# Designing a minibinder against UPF0262 protein Pden_1958

The surface this binder covers on UPF0262 protein Pden_1958 is almost entirely helical, with exposed hydrophobic side chains set among acidic residues and arginines. The 79-residue minibinder meets it with its second, third and fourth helices and one loop. All structures here are computed, so every effect on binding is a prediction rather than a measurement.

Target sequence: MSQSANRLCRIDIDDSALPPPSPEIEQDRRVAVFDLLEDNSFTLPGREGQDVPPGPYALALAVREKRLVFDIATESGSKVAEFHLSLGPFRQTVKDYFQICTSYFDAVKRLPPAQIEAIDMARRGIHNEGARTLQERLEGKAEVDIDTARRLFTLICALVPG

Starting binder sequence: PPSAEKIRAIAALLRRLRQRSRGSRAIPRKLEALIRRLERFDASGLADDRSFHSFMSNNYDFIPLDAEDFAEIIEIIRQ

Modelled complex:
């Protein structure tokens, strides 16, 4: 109760349309959900003078027909909103993020810290690009701060087939 | 050391950075928040070698680390 009501308090993944995840991918999703729920900003816009039910909100997130489906309810389960985002704008950044994360994990095992730092800076740049793309695509649908967008982008990466 | 030991070692490093960061309230608050996230992540039982790197990546962007501190973090992670 000490946090802003403009936040997500629960995230459920509807993966019924996806192949069963490997144990590694399942873990990535659980960690991303955990990290996002620790602290986040999620604000729904009002519509034409209508009040938005107060948060916090429960999110059901699914991938369907190359779109992200955001199904948003109150904490008690009352439907508040549903919107979709096309995955097309994210596809290259998701691919680039997988590639740079692979390079980072390999580098941590065998390179001097200065070279790892350079790869980590590149990884941060790609991650922030994905987060800002997400903020742009959410315009008019939901407002999230950059930290929330980064963590939500990480979750999206764990949902999208590589 | 196992991922839980790595988390505790990094939390100890962050506490030392917090002690050194007198005169700027923003830096100590960010460090406190990160330490809490690390400790809750450890307590969650979710940490393994794969997920530890992702978690750290998502959470270090907000803290300026000089090259010596970054190198120390890398040496902890690589063990």

Each round edits the parent, meaning the best binder so far. Edited positions always belong to the binder.

Round 1. Suppose we introduce S to A at position 54 and A to K at position 71. What happens to binding? Prediction: Binding stays about where it was. In helix 3, both serine and alanine at 54 only graze the target's F105. In helix 4, lysine rests against the target's P113 just as alanine does. Neither edit finds a new partner, which may explain the lack of effect. The starting design remains the parent.

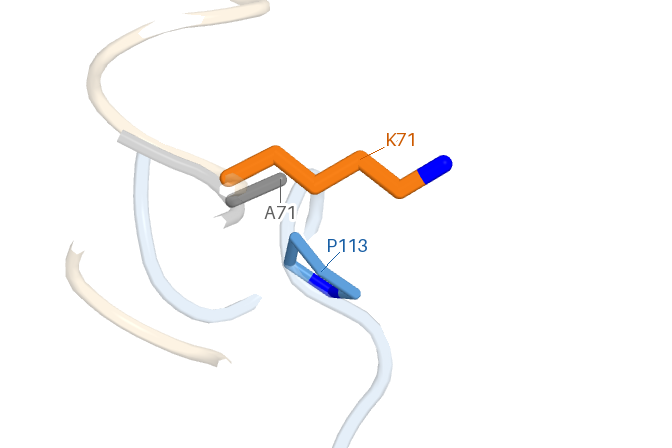
A to K at position 71 beside the target's P113, with the old side chain gray, the new one orange and target residues blue. Dashes in these pictures mark polar contacts in a single prediction; the text counts only contacts that most of the models share.

Round 2. If we change R to Q at position 37, S to E at position 51 and A to V at position 71, do we lose affinity? Prediction: Yes, affinity falls sharply. The binder's R37, in helix 2, makes a salt bridge with the target's D35 and hydrogen bonds to the backbone of D35 and D39. Glutamine gives these up, instead touching the target's E38 and hydrogen bonding to R151. Glutamate at 51 adds a salt bridge with the target's R30, and valine keeps the contact with P113. Losing a positive charge at an acidic patch is a plausible cause, though not an isolated one. The edits are dropped.

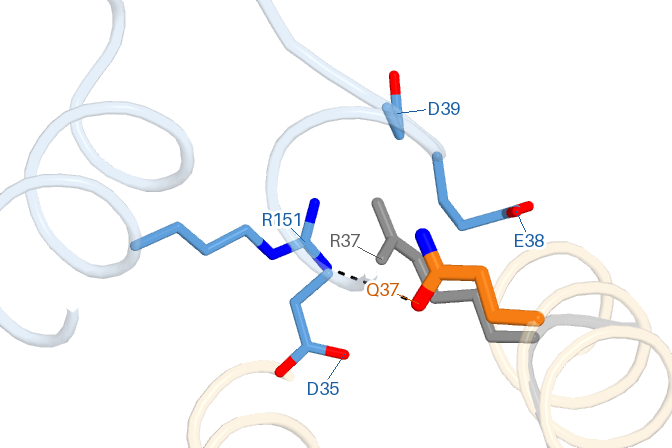
R to Q at position 37, with the target's D35, E38, D39 and R151.

Round 3. Will the target be bound less tightly after S to M at position 57? Prediction: No, more tightly. Serine at this helix 3 position touches only the target's R123. Methionine keeps that contact, adds a backbone hydrogen bond to R123, and reaches the target's C101, Y104 and F105. Its long, flexible, nonpolar side chain appears to fill a hydrophobic space that serine leaves open. This single edit is carried forward in the new parent.

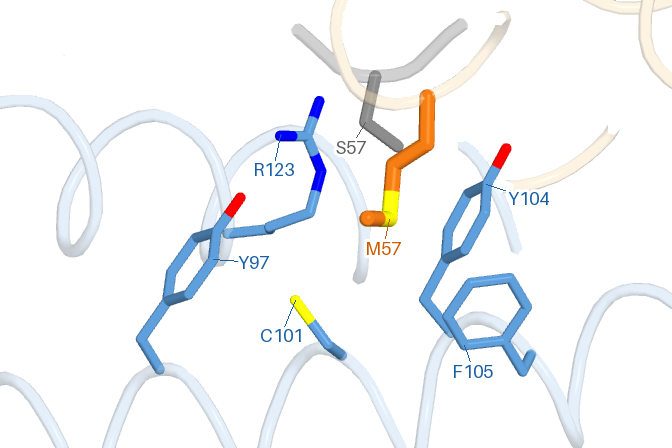
S to M at position 57, with the target's Y97, C101, Y104, F105 and R123.

Round 4. Now take three edits in helix 3: H to Q at position 53, S to V at position 54 and D to E at position 61. What happens to binding? Prediction: Binding increases. Glutamine keeps only the target's F105 from histidine's contacts with Y104, F105 and V108. Valine trades a hydrogen bond to the target's D28 for packing against V31 and F105. Glutamate keeps the salt bridge to the target's R123, loses those to R124 and R150, gains a hydrogen bond to H127 and no longer sits close to the like-charged D120. Better nonpolar packing and less repulsion could both help, but the credit cannot be divided. All three edits join the parent.

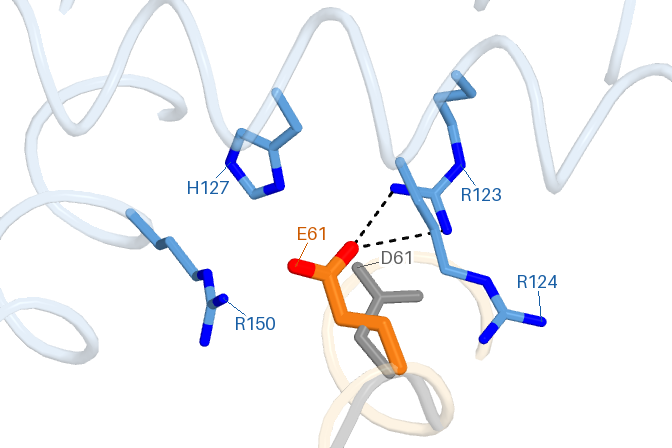
D to E at position 61, with the target's R123, R124, H127 and R150.

Round 5. If we change S to E at position 51 alone, do we lose affinity? Prediction: No, affinity is roughly kept. Serine, in helix 3, touches the target's Q27. Glutamate adds contact with V31 and a salt bridge with R30. Meanwhile the binder's F41 loses the target's V31, and the binder's L46 loses its backbone hydrogen bond to Q27, so gains and losses may cancel. This also suggests that the edit was not the main problem in round 2, although the parent differed there. Serine stays.

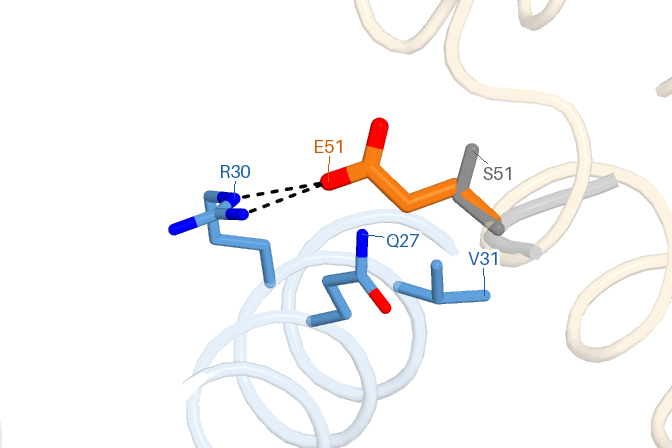
S to E at position 51, with the target's Q27, R30 and V31.

Round 6. Will the target be bound less tightly after N to K at position 58 and F to K at position 70? Prediction: Yes, much less tightly. Asparagine at 58, in helix 3, makes only glancing contacts, while lysine lies against the target's T154. The binder's F70, in helix 4, covers the target's I116, E117 and D120. Lysine replaces that broad contact with a salt bridge to E117 and brings a positive charge near the target's R124. The salt bridge is probably poor compensation for the ring, though position 58 may share the blame. The parent is unchanged.

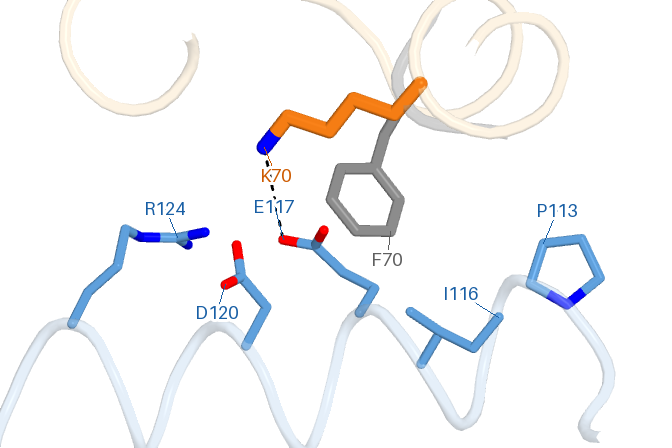
F to K at position 70, with the target's P113, I116, E117, D120 and R124.

Round 7. Suppose we introduce F to Y at position 62. What happens to binding? Prediction: Binding stays roughly put. Phenylalanine, in helix 3, lies against the target's D147, R150 and R151. Tyrosine keeps D147 and R151, loses R150 and adds a hydrogen bond to the backbone of D147. Either ring seems to suit this site, with no net benefit from the hydroxyl. The parent keeps phenylalanine.

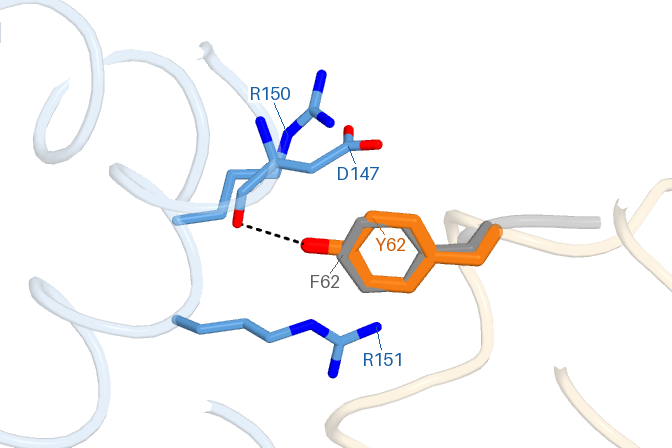
F to Y at position 62, with the target's D147, R150 and R151.

Round 8. If we change F to M at position 55, M to I at position 57 and Y to R at position 60, do we lose affinity? Prediction: Yes, affinity falls. All three sit in helix 3. Methionine at 55 keeps the contact with the target's D35 and adds F34. Isoleucine, shorter and branched, no longer reaches the target's C101. Arginine exchanges tyrosine's packing and hydrogen bonds with the target's Y104 and D120 for a salt bridge to D120, but lands beside the positive R124. Shallower packing and charge repulsion are both possible causes. None of these edits is kept.

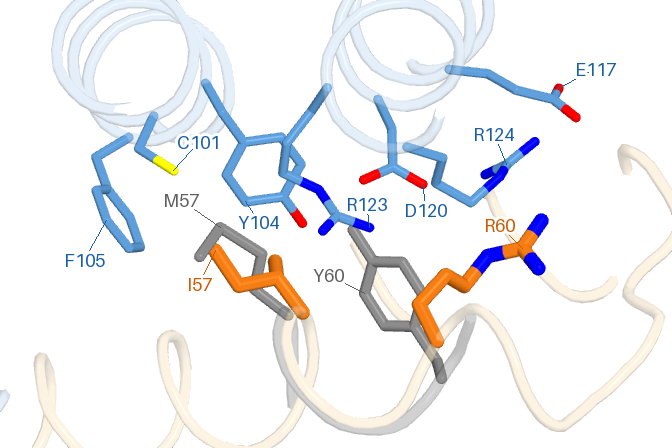
M to I at position 57 and Y to R at position 60, with the target's C101, Y104, F105, E117, D120, R123 and R124.

Round 9. Will the target be bound less tightly after R to K at position 37, F to G at position 70 and I to W at position 74? Prediction: Yes, less tightly. Lysine preserves the salt bridge to the target's D35 but not the hydrogen bond to its backbone. Glycine makes no stable contact with the target and tends to destabilize helices. Tryptophan, also in helix 4, extends isoleucine's contact with the target's I116 to Y104, V108 and P113. That wider coverage apparently does not offset the other changes, and the parent stands.

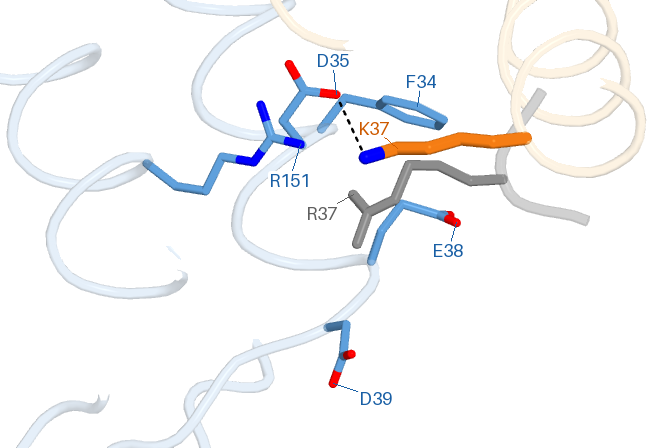
R to K at position 37, with the target's F34, D35, E38, D39 and R151.

Round 10. Consider L to T at position 46, S to F at position 51 and E to Q at position 61. What happens to binding? Prediction: Binding decreases greatly. The binder's L46, in the loop before helix 3, packs against the target's R30 and F34, whereas threonine makes no lasting contact. Phenylalanine at 51 spreads over the target's Q27, R30 and V31. Glutamine still touches the target's R124 but loses the salt bridge to R123 and the hydrogen bond to H127. Giving up a hydrophobic contact and a charge pair together probably explains the drop. The edits are discarded.

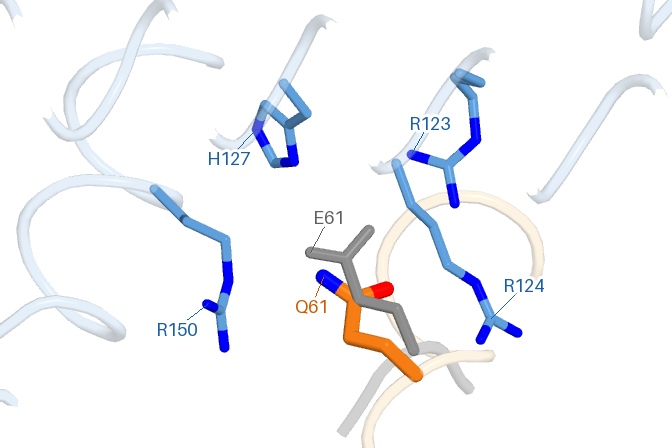
E to Q at position 61, with the target's R123, R124, H127 and R150.

Round 11. If we change R to F at position 37 and F to Q at position 70, do we lose affinity? Prediction: Yes, by a large margin. Phenylalanine at 37 lies against the target's F34, D35 and E38, but can supply neither arginine's salt bridge nor its hydrogen bond. Glutamine at 70 only brushes the target's E117, giving up I116 and D120. The likely lesson is that the acidic patch prefers a positive charge and the I116 patch a ring, though the two effects cannot be separated here. The parent is retained.

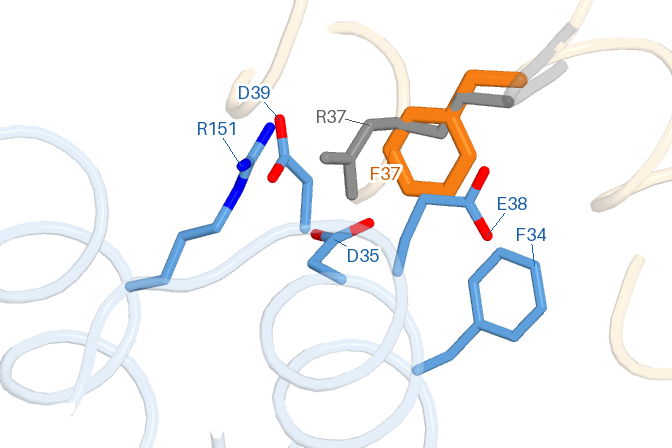
R to F at position 37, with the target's F34, D35, E38, D39 and R151.

Round 12. Will the target be bound less tightly after F to H at position 55? Prediction: Yes, less tightly. Phenylalanine packs against the target's D35, while histidine hydrogen bonds to it. The binder's N58 also gains a hydrogen bond to D35, but the binder's R37 loses its salt bridge there. The more polar ring may be competing for an aspartate that already has a good partner. Phenylalanine stays.

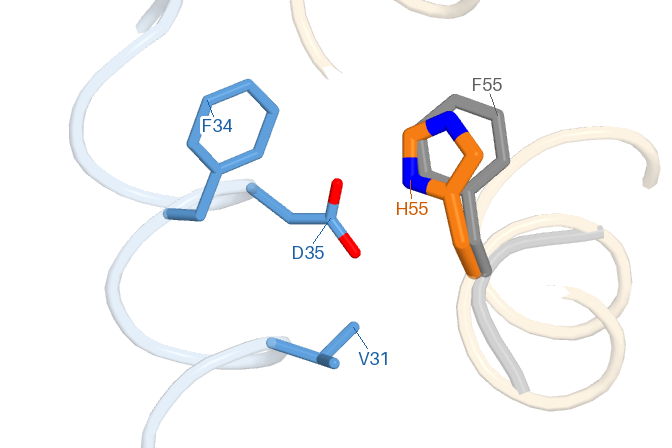
F to H at position 55, with the target's V31, F34 and D35.

Round 13. Suppose we introduce R to Y at position 40, F to E at position 41 and R to I at position 78. What happens to binding? Prediction: Binding decreases sharply, and the model cannot place the binder with confidence. In the parent's helix 2, R40 forms a salt bridge with the target's E38, and F41 covers the target's V31 and F34. In helix 4, the binder's R78 hydrogen bonds to the backbone of the target's V108 and L111. The new contacts are unknown, but chemically none of the replacements is suited to the old role. All three are dropped.

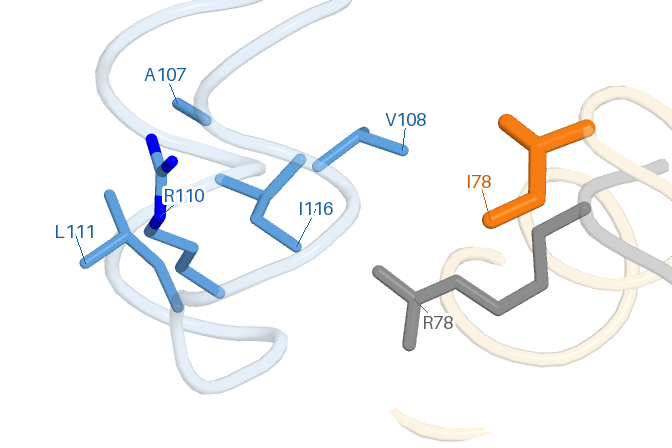
R to I at position 78, with the target's A107, V108, R110, L111 and I116.

Round 14. If we change R to Y at position 50 and Y to I at position 60, do we lose affinity? Prediction: No, we gain it. Arginine at 50, in helix 3, makes a salt bridge with the target's D28 and touches F105. Tyrosine instead lies along the target's E24, Q27 and D28, hydrogen bonding to D28. Isoleucine at 60 gives up the hydrogen bonds and packing with the target's Y104 and D120, and only skims D120, R123 and R124. The new ring's fit may drive the gain, while the contacts show no obvious benefit at 60. Both edits enter the parent.

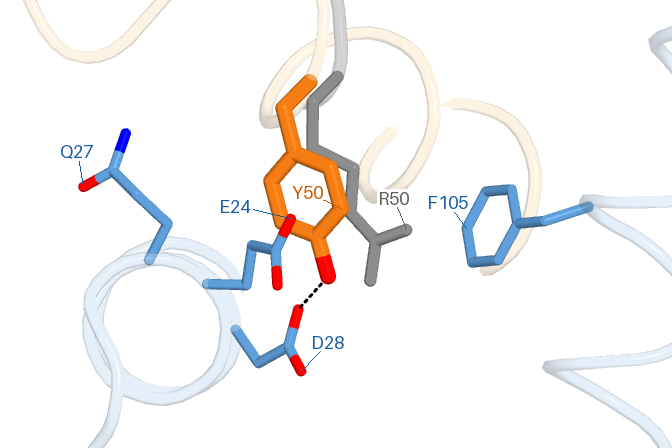
R to Y at position 50, with the target's E24, Q27, D28 and F105.

Round 15. Will the target be bound less tightly after I to R at position 60 and F to Y at position 70? Prediction: Yes, less tightly. Arginine gains salt bridges with the target's E117 and D120 but again sits against R124. The binder's neighboring E61 loses both that contact and its salt bridge to the target's R123. Tyrosine at 70 keeps the target's I116 and E117 but loses D120. As in round 8, arginine may disturb an already positive neighborhood, though it is never tested alone. The parent is kept.

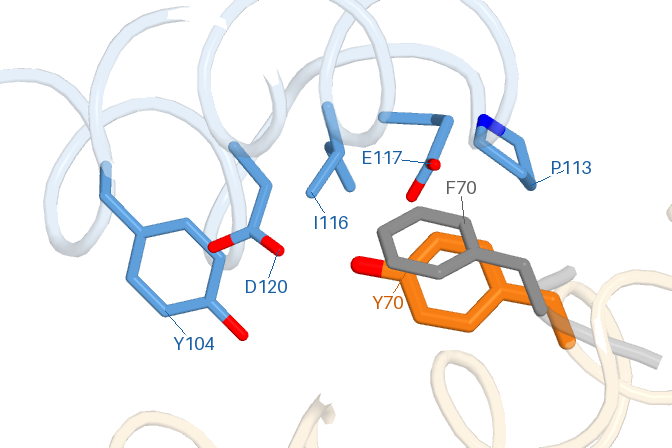
F to Y at position 70, with the target's Y104, P113, I116, E117 and D120.

The best design overall comes from round 14 and carries Y50, Q53, V54, M57, I60 and E61 in place of the starting residues, all in helix 3. It is predicted to bind far better than the starting design, with a confidently modeled interface.

Final binder sequence: PPSAEKIRAIAALLRRLRQRSRGSRAIPRKLEALIRRLERFDASGLADDYSFQVFMMNNIEFIPLDAEDFAEIIEIIRQ

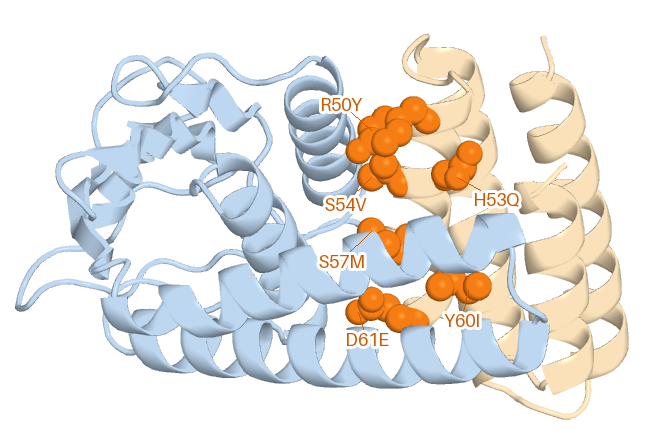
The whole final complex, with the target pale blue, the binder pale orange and side chains that differ from the start as orange spheres.

What does this target want from a binder? The predictions favor a long nonpolar side chain at binder position 57, where methionine reaches the target's C101, Y104 and F105. This is the only gain traced to a single edit. They also favor hydrophobic cover for the target's V31 and F34 from the binder's F41, L46 and V54, and for the target's I116 from the binder's F70 and I74. Rings suit the binder elsewhere too: tyrosine at 50, phenylalanine at 55, and either at 62.

Among charged residues, the predictions favor arginine at binder positions 37 and 40, facing the target's D35 and E38, arginine at 78 for backbone hydrogen bonds, and glutamate at 61 beside the target's R123 and H127. Binder positions 51 and 71 appear more tolerant.

The predictions disfavor histidine at 55 and, on the less direct evidence of combined edits, replacing the binder's R37 or F70 or placing arginine at 60 beside the target's R124. An added salt bridge is not by itself enough to improve predicted binding here, especially when it costs packing or brings like charges together.